# Substitutions in a nanobody directed at a putative ester cyclase

Target, a putative ester cyclase from Sphingomonas: MNLEITYHAYLDYLNSKDLAQLERFVAENVIHNGQSVGLEGYRKMIADDQSDIPDLRFTAELLIADVSNIAARLRFDCHPKRRFRDIDVNGRRVIFHENVFYRFANGKIQEVWSVMDKAEIEKNVAAV

Starting nanobody, numbered sequentially along its chain: QVQLQESGGGLVQAGGSLRLSCAASGSTSNIITTGWYRQAPGKEREFVATITVNGLTFYADSVKGRFTISRDNAKNTVYLQMNSLKPEDTAVYYCAVKGPVPSSPGRYGEYWGQGTQVTVSS

The two are predicted to dock like this:
Amino acid sequence: MNLEITYHAYLDYLNSKDLAQLERFVAENVIHNGQSVGLEGYRKMIADDQSDIPDLRFTAELLIADVSNIAARLRFDCHPKRRFRDIDVNGRRVIFHENVFYRFANGKIQEVWSVMDKAEIEKNVAAV
Amino acid sequence: QVQLQESGGGLVQAGGSLRLSCAASGSTSNIITTGWYRQAPGKEREFVATITVNGLTFYADSVKGRFTISRDNAKNTVYLQMNSLKPEDTAVYYCAVKGPVPSSPGRYGEYWGQGTQVTVSS
Repeated sequence: MNLEITYHAYLDYLNSKDLAQLERFVAENVIHNGQSVGLEGYRKMIADDQSDIPDLRFTAELLIADVSNIAARLRFDCHPKRRFRDIDVNGRRVIFHENVFYRFANGKIQEVWSVMDKAEIEKNVAAV
Repeated sequence: QVQLQESGGGLVQAGGSLRLSCAASGSTSNIITTGWYRQAPGKEREFVATITVNGLTFYADSVKGRFTISRDNAKNTVYLQMNSLKPEDTAVYYCAVKGPVPSSPGRYGEYWGQGTQVTVSS
């Protein structure tokens, strides 16, 4: 229960487009896909995505939690400006998913395993 | 099902204040977050503020320090106190709540009000 509340607050925060308070949700030494990116690296990753996708919005389509972990299926419906994940989108509408696991420690995101479904982006671009 | 009723919008001069209310009714016991959003003509809907059932609050950078979100649990009502209003704050303001869908484990529903107009004159 508490992790679900925290995670939904985290998504609302990301959707605010303000990353100055990211330390409220993410550990200083956060690990992303096996790399020790740290809080500033994690902030930069999100900021780069926000820059590439002005209408970026994180929506949890499915959320499963236990005492220390979250599994989420995130849905995006957006218009990347130019290139995103090495795909030339150029303002076209794309709908895609990210499947992500989070390990929490001390109420904060400590480790993230993320897979973005690039094939969905490619499919949307090809259909237009 | 959750029904939301916004109130408190209106016309105000720049520098003035308004307090918006979002009253929730129906199946309100499962609400985990309540947020305020706004949409100006010709623009996309944007985030303003959110409050969790635990009392955590977050604000868009453009309103931080001027707007305050709060919750009265006894009334199932969330407020947005808007101070030092600017013409740029002119928009339709919507409240939205999130909560689990009881019949669909792991799924969360989002319910929106119909909006209230805020107009800030210079």

Every structure and binding outcome here is a computed prediction, not a measurement.

## N54F and G106F

The binder's Asn54, in CDR2, rests against target Ile5, and Gly106, in CDR3, forms a backbone hydrogen bond with target Leu63. Predicted affinity after N54F and G106F is reduced.

Both contacts persist, and Phe106 also reaches target Leu62 and Ile64. Nearby, a hydrogen bond to the backbone of target Glu61 passes from binder Arg107 to Tyr108. The extra packing brings no net benefit, and neither substitution can be singled out.

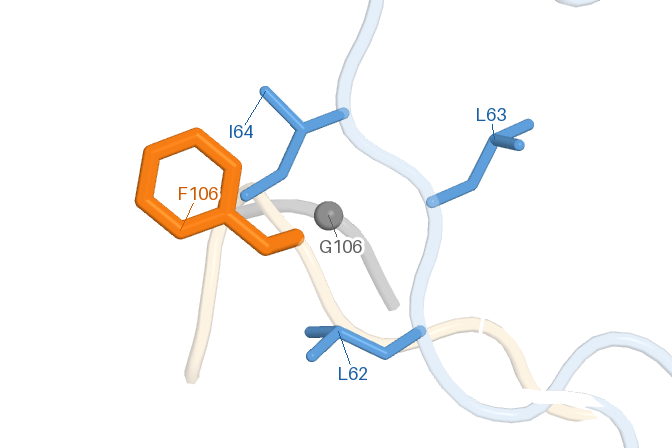
G106F beside target Leu62, Leu63 and Ile64, with the old side chain gray, the new one orange and target residues blue. Throughout, dashed lines are the polar contacts of just the one model drawn; the text goes by what most predictions agree on, which may be fewer bonds.

## Y108S

Tyr108, in the binder's CDR3, lies against target Glu4, His8 and Leu63, spanning a helix and a strand. The Y108S variant is predicted to lose much of its affinity.

No reliable bound arrangement emerges. Serine is probably too small and polar to fill this space.

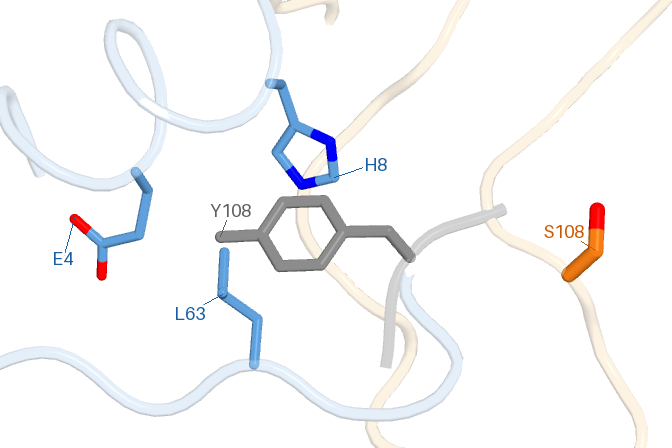
Y108S, overlaid on the earlier design's pose, with target Glu4, His8 and Leu63.

## G106R

Binder Gly106 holds target Leu63 through its backbone alone. Against the working design, here still the starting sequence, G106R has lower modelled affinity.

Arg106 keeps that bond and touches target Ile64, but neighbouring Arg107 loses its bond to target Glu61. A long side chain may disturb how the loop meets the strand.

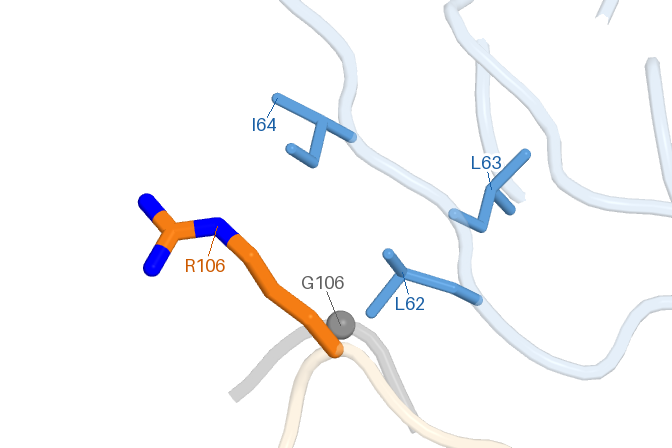
G106R with target Leu62, Leu63 and Ile64.

## T50M, K98H and Y108N

Binder Thr50 (CDR2) hydrogen-bonds to target Asp12, Lys98 (CDR3) forms a salt bridge with the same aspartate, and Tyr108 covers target Glu4, His8 and Leu63. With T50M, K98H and Y108N, predicted binding moves sharply downward.

The complex cannot be modelled with confidence. A small polar residue at 108 could suffice to explain this, as with serine, though two partners of Asp12 also change.

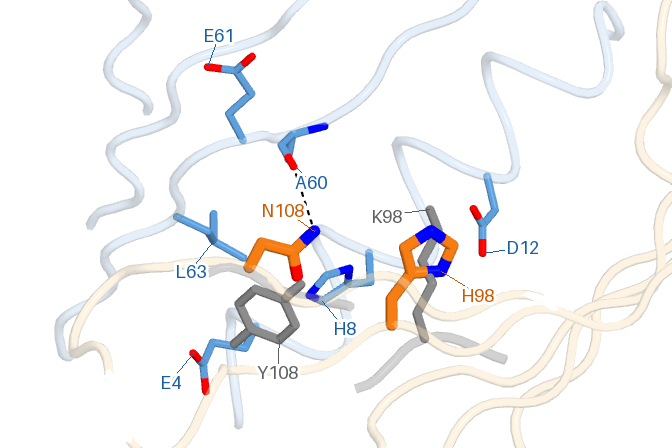
Y108N and K98H with target Glu4, His8, Asp12, Ala60, Glu61 and Leu63.

## I32Y and V53I

The binder's Ile32 (CDR1) touches target Ile5 and His8, while Val53 (CDR2) touches Ile5. Bearing I32Y and V53I, the binder is expected to bind less strongly.

The larger residues retain these contacts, and Tyr32 adds target Glu4. Binder Lys98 now lies near target Arg57, and repulsion between them may contribute.

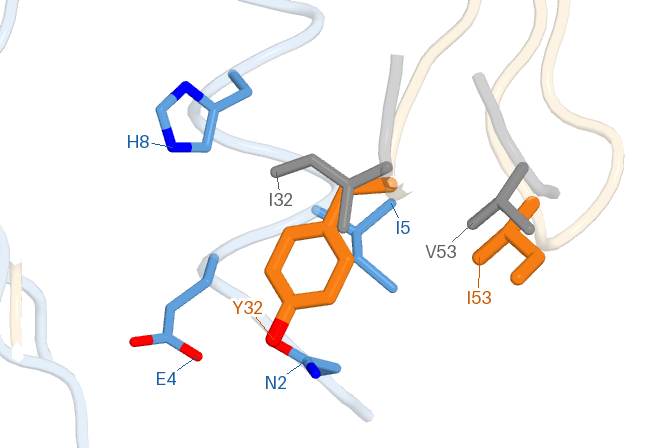
I32Y and V53I with target Asn2, Glu4, Ile5 and His8.

## G106A and Y108I

Binder Gly106 bonds to the backbone of target Leu63, and Tyr108 leans on target Glu4, His8 and Leu63. Predicted affinity after G106A and Y108I is improved, and the pair enters the working design.

Ala106 keeps the bond and touches target Ile64. Ile108 gives up Glu4 but packs against target His8, Ala60, Glu61 and Leu63, and bonds backbone to backbone with Glu61, replacing the bond from binder Arg107. Branched isoleucine favors extended backbones and plausibly suits this strand, although its effect is not isolated. The gain comes despite binder Lys98 approaching target Arg57.

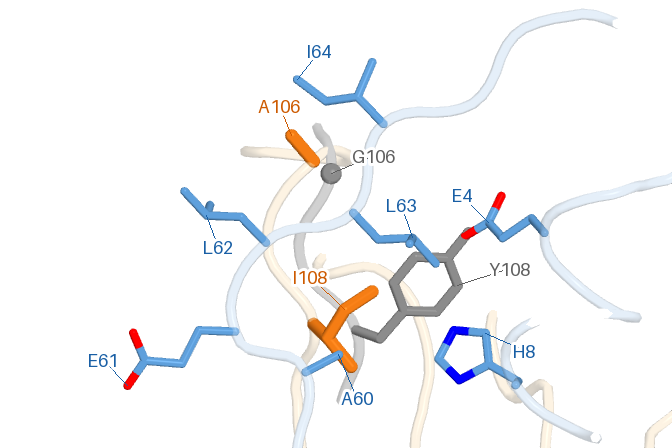
Y108I and G106A with target Glu4, His8 and the stretch from Ala60 to Ile64.

## I32T, F58L and Y59R

Binder Ile32 now contacts target Glu4, Ile5 and His8. In CDR2, Phe58 sits against target Ala9, Tyr13 and Phe25, and Tyr59 grazes target Ser16. The I32T/F58L/Y59R variant is predicted to lose affinity heavily.

Thr32 retains only His8, and Arg59 finds no lasting partner. Leu58 touches the same three residues as before, but without an aromatic face. Thinner hydrophobic packing at 32 and 58 is a likely cause.

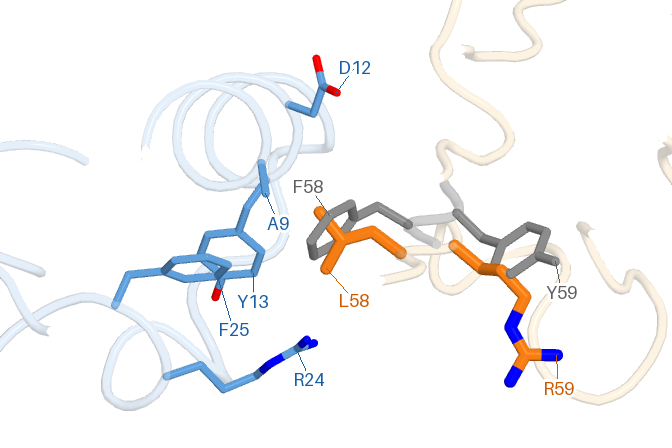
F58L and Y59R with target Ala9, Asp12, Tyr13, Arg24 and Phe25.

## K98Q, P100R and A106G

In the binder's CDR3, Lys98 pairs with target Asp12 but lies near target Arg57. Pro100 skims target Glu4, and Ala106 meets target Leu63 and Ile64. Compared with the working design, K98Q/P100R/A106G has higher computed affinity, and all three are carried forward.

Gln98 hydrogen-bonds to target His8, Arg100 forms a salt bridge with Glu4, and Gly106 keeps the Leu63 bond. Binder Tyr37, in the framework, gains packing and a hydrogen bond with Arg57. Exchanging a salt bridge burdened by repulsion for one at Glu4 may explain the gain.

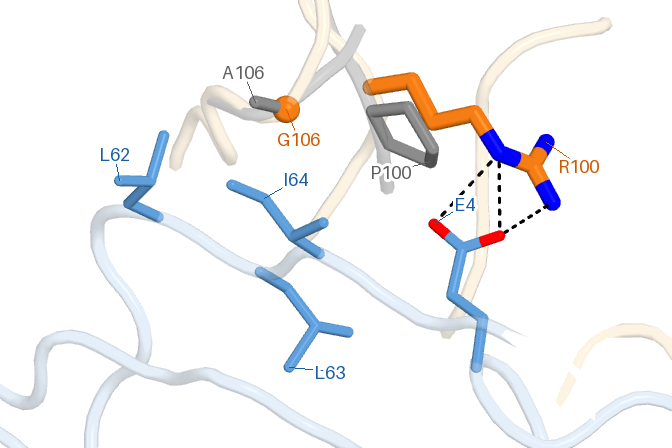
A106G and P100R with target Glu4, Leu62, Leu63 and Ile64.

## L56M, G106W and E110S

Binder Leu56 (CDR2) brushes target Ala9, Gly106 bonds to target Leu63, and Glu110 (CDR3) forms a salt bridge with target Arg57. With L56M, G106W and E110S, expected binding goes steeply downward.

Met56 packs against Ala9 and Trp106 against target Ile64, but Ser110 only grazes target Thr59, and binder Gln98 loses its bond to target His8. The missing salt bridge and the bulk at 106 are both plausible causes.

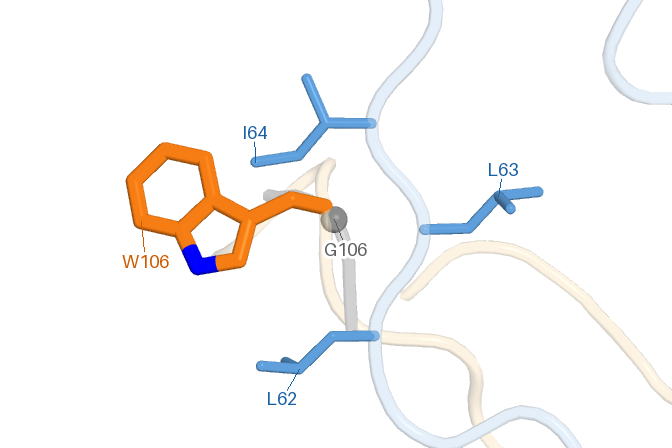
G106W with target Leu62, Leu63 and Ile64.

## Q98R and I108Y

Binder Gln98 bonds to target His8, and Ile108 lies between that histidine and the target strand. Bearing Q98R and I108Y, the binder is predicted to bind less strongly.

Arg98 restores the salt bridge to target Asp12 but also the positive charge near target Arg57, which loses contact with binder Tyr37. Tyr108 hydrogen-bonds to target Glu4 while abandoning target Ala60 and Glu61. The new polar bonds apparently fail to repay these costs.

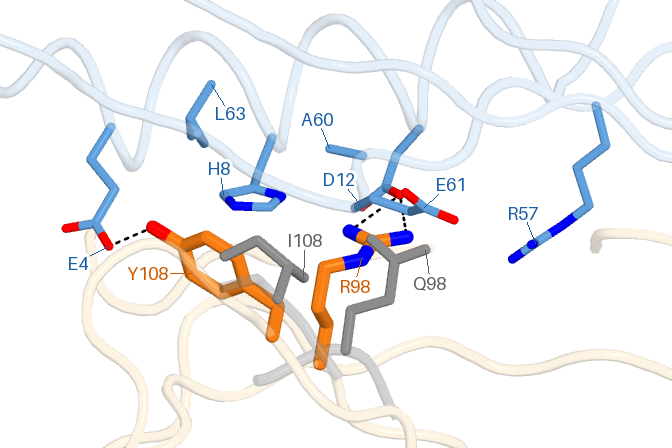
I108Y and Q98R with target Glu4, His8, Asp12, Arg57, Ala60, Glu61 and Leu63.

## L56F, G106F and R107K

Binder Leu56 lightly touches target Ala9, Gly106 bonds to target Leu63, and Arg107 skims target Glu61 and Leu62. Modelled affinity after L56F, G106F and R107K is reduced.

The new residues pack against target Ala9, Ile64 and Leu62 respectively, while framework Phe47 of the binder loses target Asn15. The contacts do not clearly explain the decline, though bulk at 106 again accompanies it.

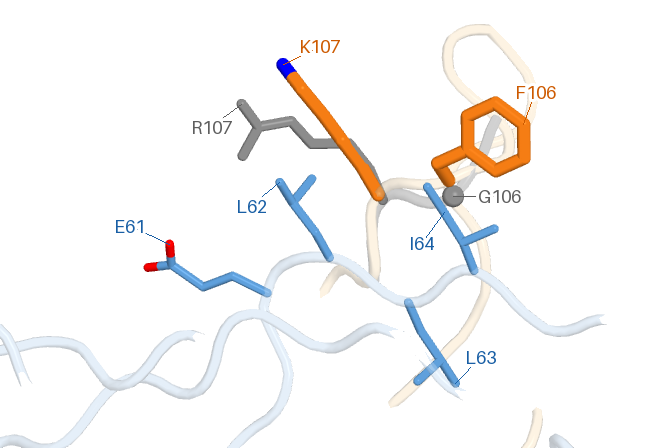
G106F and R107K with target Glu61, Leu62, Leu63 and Ile64.

## T50R, R100Y and G106N

Binder Thr50 bonds to target Asp12, Arg100 pairs with target Glu4, and Gly106 bonds to target Leu63. The T50R/R100Y/G106N variant is expected to lose a great deal of affinity.

Its placement on the target is uncertain. Tyrosine cannot sustain the Glu4 salt bridge, and arginine may be too long for position 50, but their separate effects are unknown.

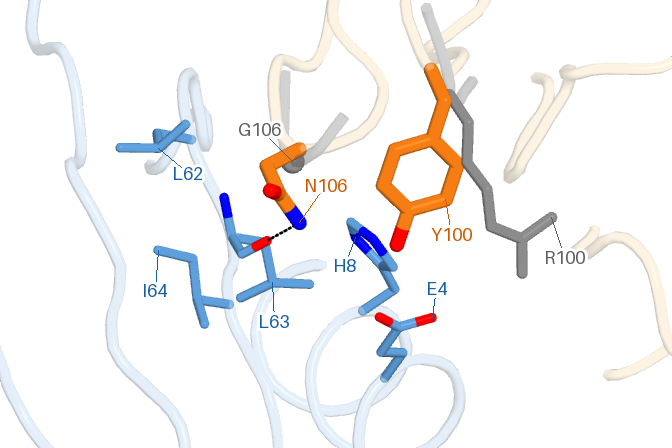
G106N and R100Y with target Glu4, His8, Leu62, Leu63 and Ile64.

## N54H and I108M

Binder Asn54 touches target Ile5, and Ile108 meets target His8, Ala60, Glu61 and Leu63. Relative to the working design, N54H/I108M has lower predicted affinity.

Both replacements keep those contacts, but binder Gln98 loses its bond to His8. Flexible methionine may fit less firmly than isoleucine, though His54 could equally be responsible.

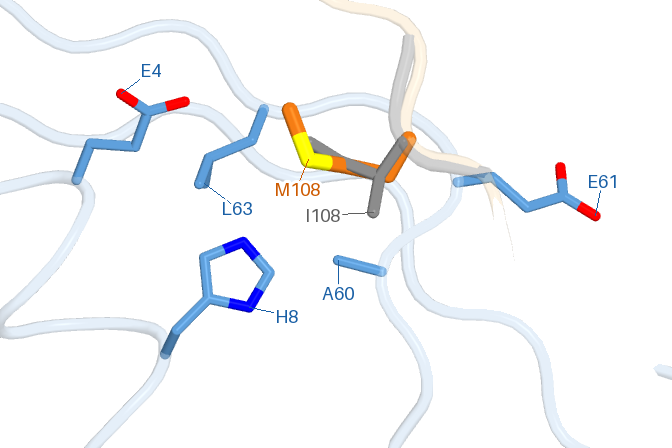
I108M with target Glu4, His8, Ala60, Glu61 and Leu63.

## T52N

Thr52, in the binder's CDR2, rests on target Ala9. With T52N, computed binding moves upward, and the substitution joins the working design.

Asn52 makes only glancing contact with target Ile5, Ala9 and Asp12, and binder Thr50 loses its hydrogen bond to Asp12. The gain belongs to this substitution, yet the contacts do not account for it.

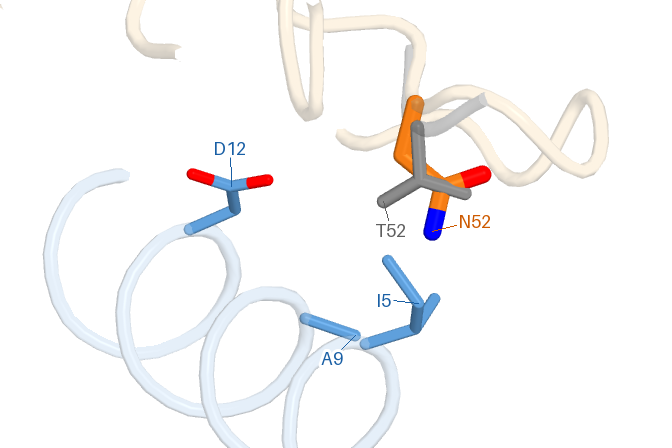
T52N with target Ile5, Ala9 and Asp12.

## T33H

Thr33, in the binder's CDR1, packs against target Asp12 and hydrogen-bonds to it. Bearing T33H, the binder is predicted to bind less strongly.

His33 preserves both interactions and adds target His8, but adjacent binder Ile32 loses target Ile5. The larger ring may nudge CDR1 out of position.

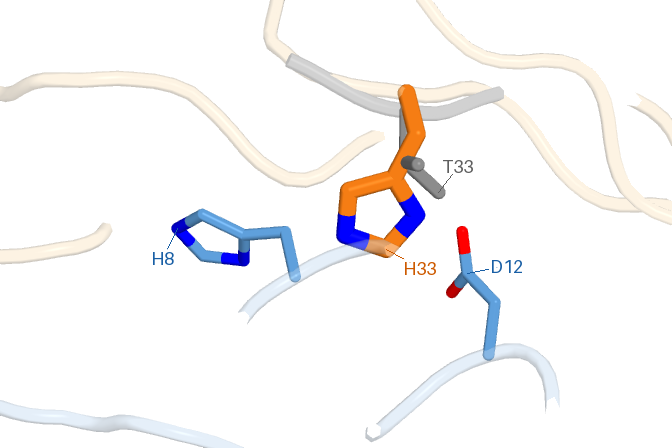
T33H with target His8 and Asp12.

## The resulting design

The best design carries T52N, K98Q, P100R and Y108I, with position 106 back at glycine. It is predicted to bind far better than the starting nanobody, with a confidently modelled interface.

Final sequence: QVQLQESGGGLVQAGGSLRLSCAASGSTSNIITTGWYRQAPGKEREFVATINVNGLTFYADSVKGRFTISRDNAKNTVYLQMNSLKPEDTAVYYCAVQGRVPSSPGRIGEYWGQGTQVTVSS

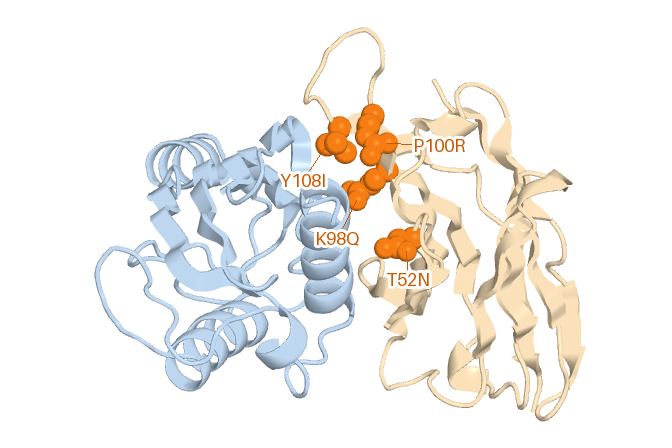
The final complex, with the target pale blue, the binder pale orange and side chains that differ from the start as orange spheres.

## What the target wants from a binder

The predictions favor a hydrophobic residue at binder position 108, between target His8 and the strand from Ala60 to Leu63. Isoleucine features in the best design, while small polar replacements fare very poorly. Binder Gly106 needs only its backbone to hold Leu63, and alanine appears tolerable there.

Along the target helix, the favored design places Ile32 and Val53 against Ile5, and aromatic Phe58 against Ala9 and Tyr13 as well as nearby Phe25. Compact threonines at binder positions 33 and 50 meet target Asp12, and asparagine is preferred to threonine at 52. Among the charged and polar positions, the predictions favor binder Arg100 opposite target Glu4, Glu110 and Tyr37 opposite target Arg57, and neutral Gln98 beside target His8.

They argue against positive charge near target Arg57, side chains larger than alanine at binder position 106, and bulk that merely adds contacts. Much of this evidence comes from combined substitutions, so the individual preferences remain inferences.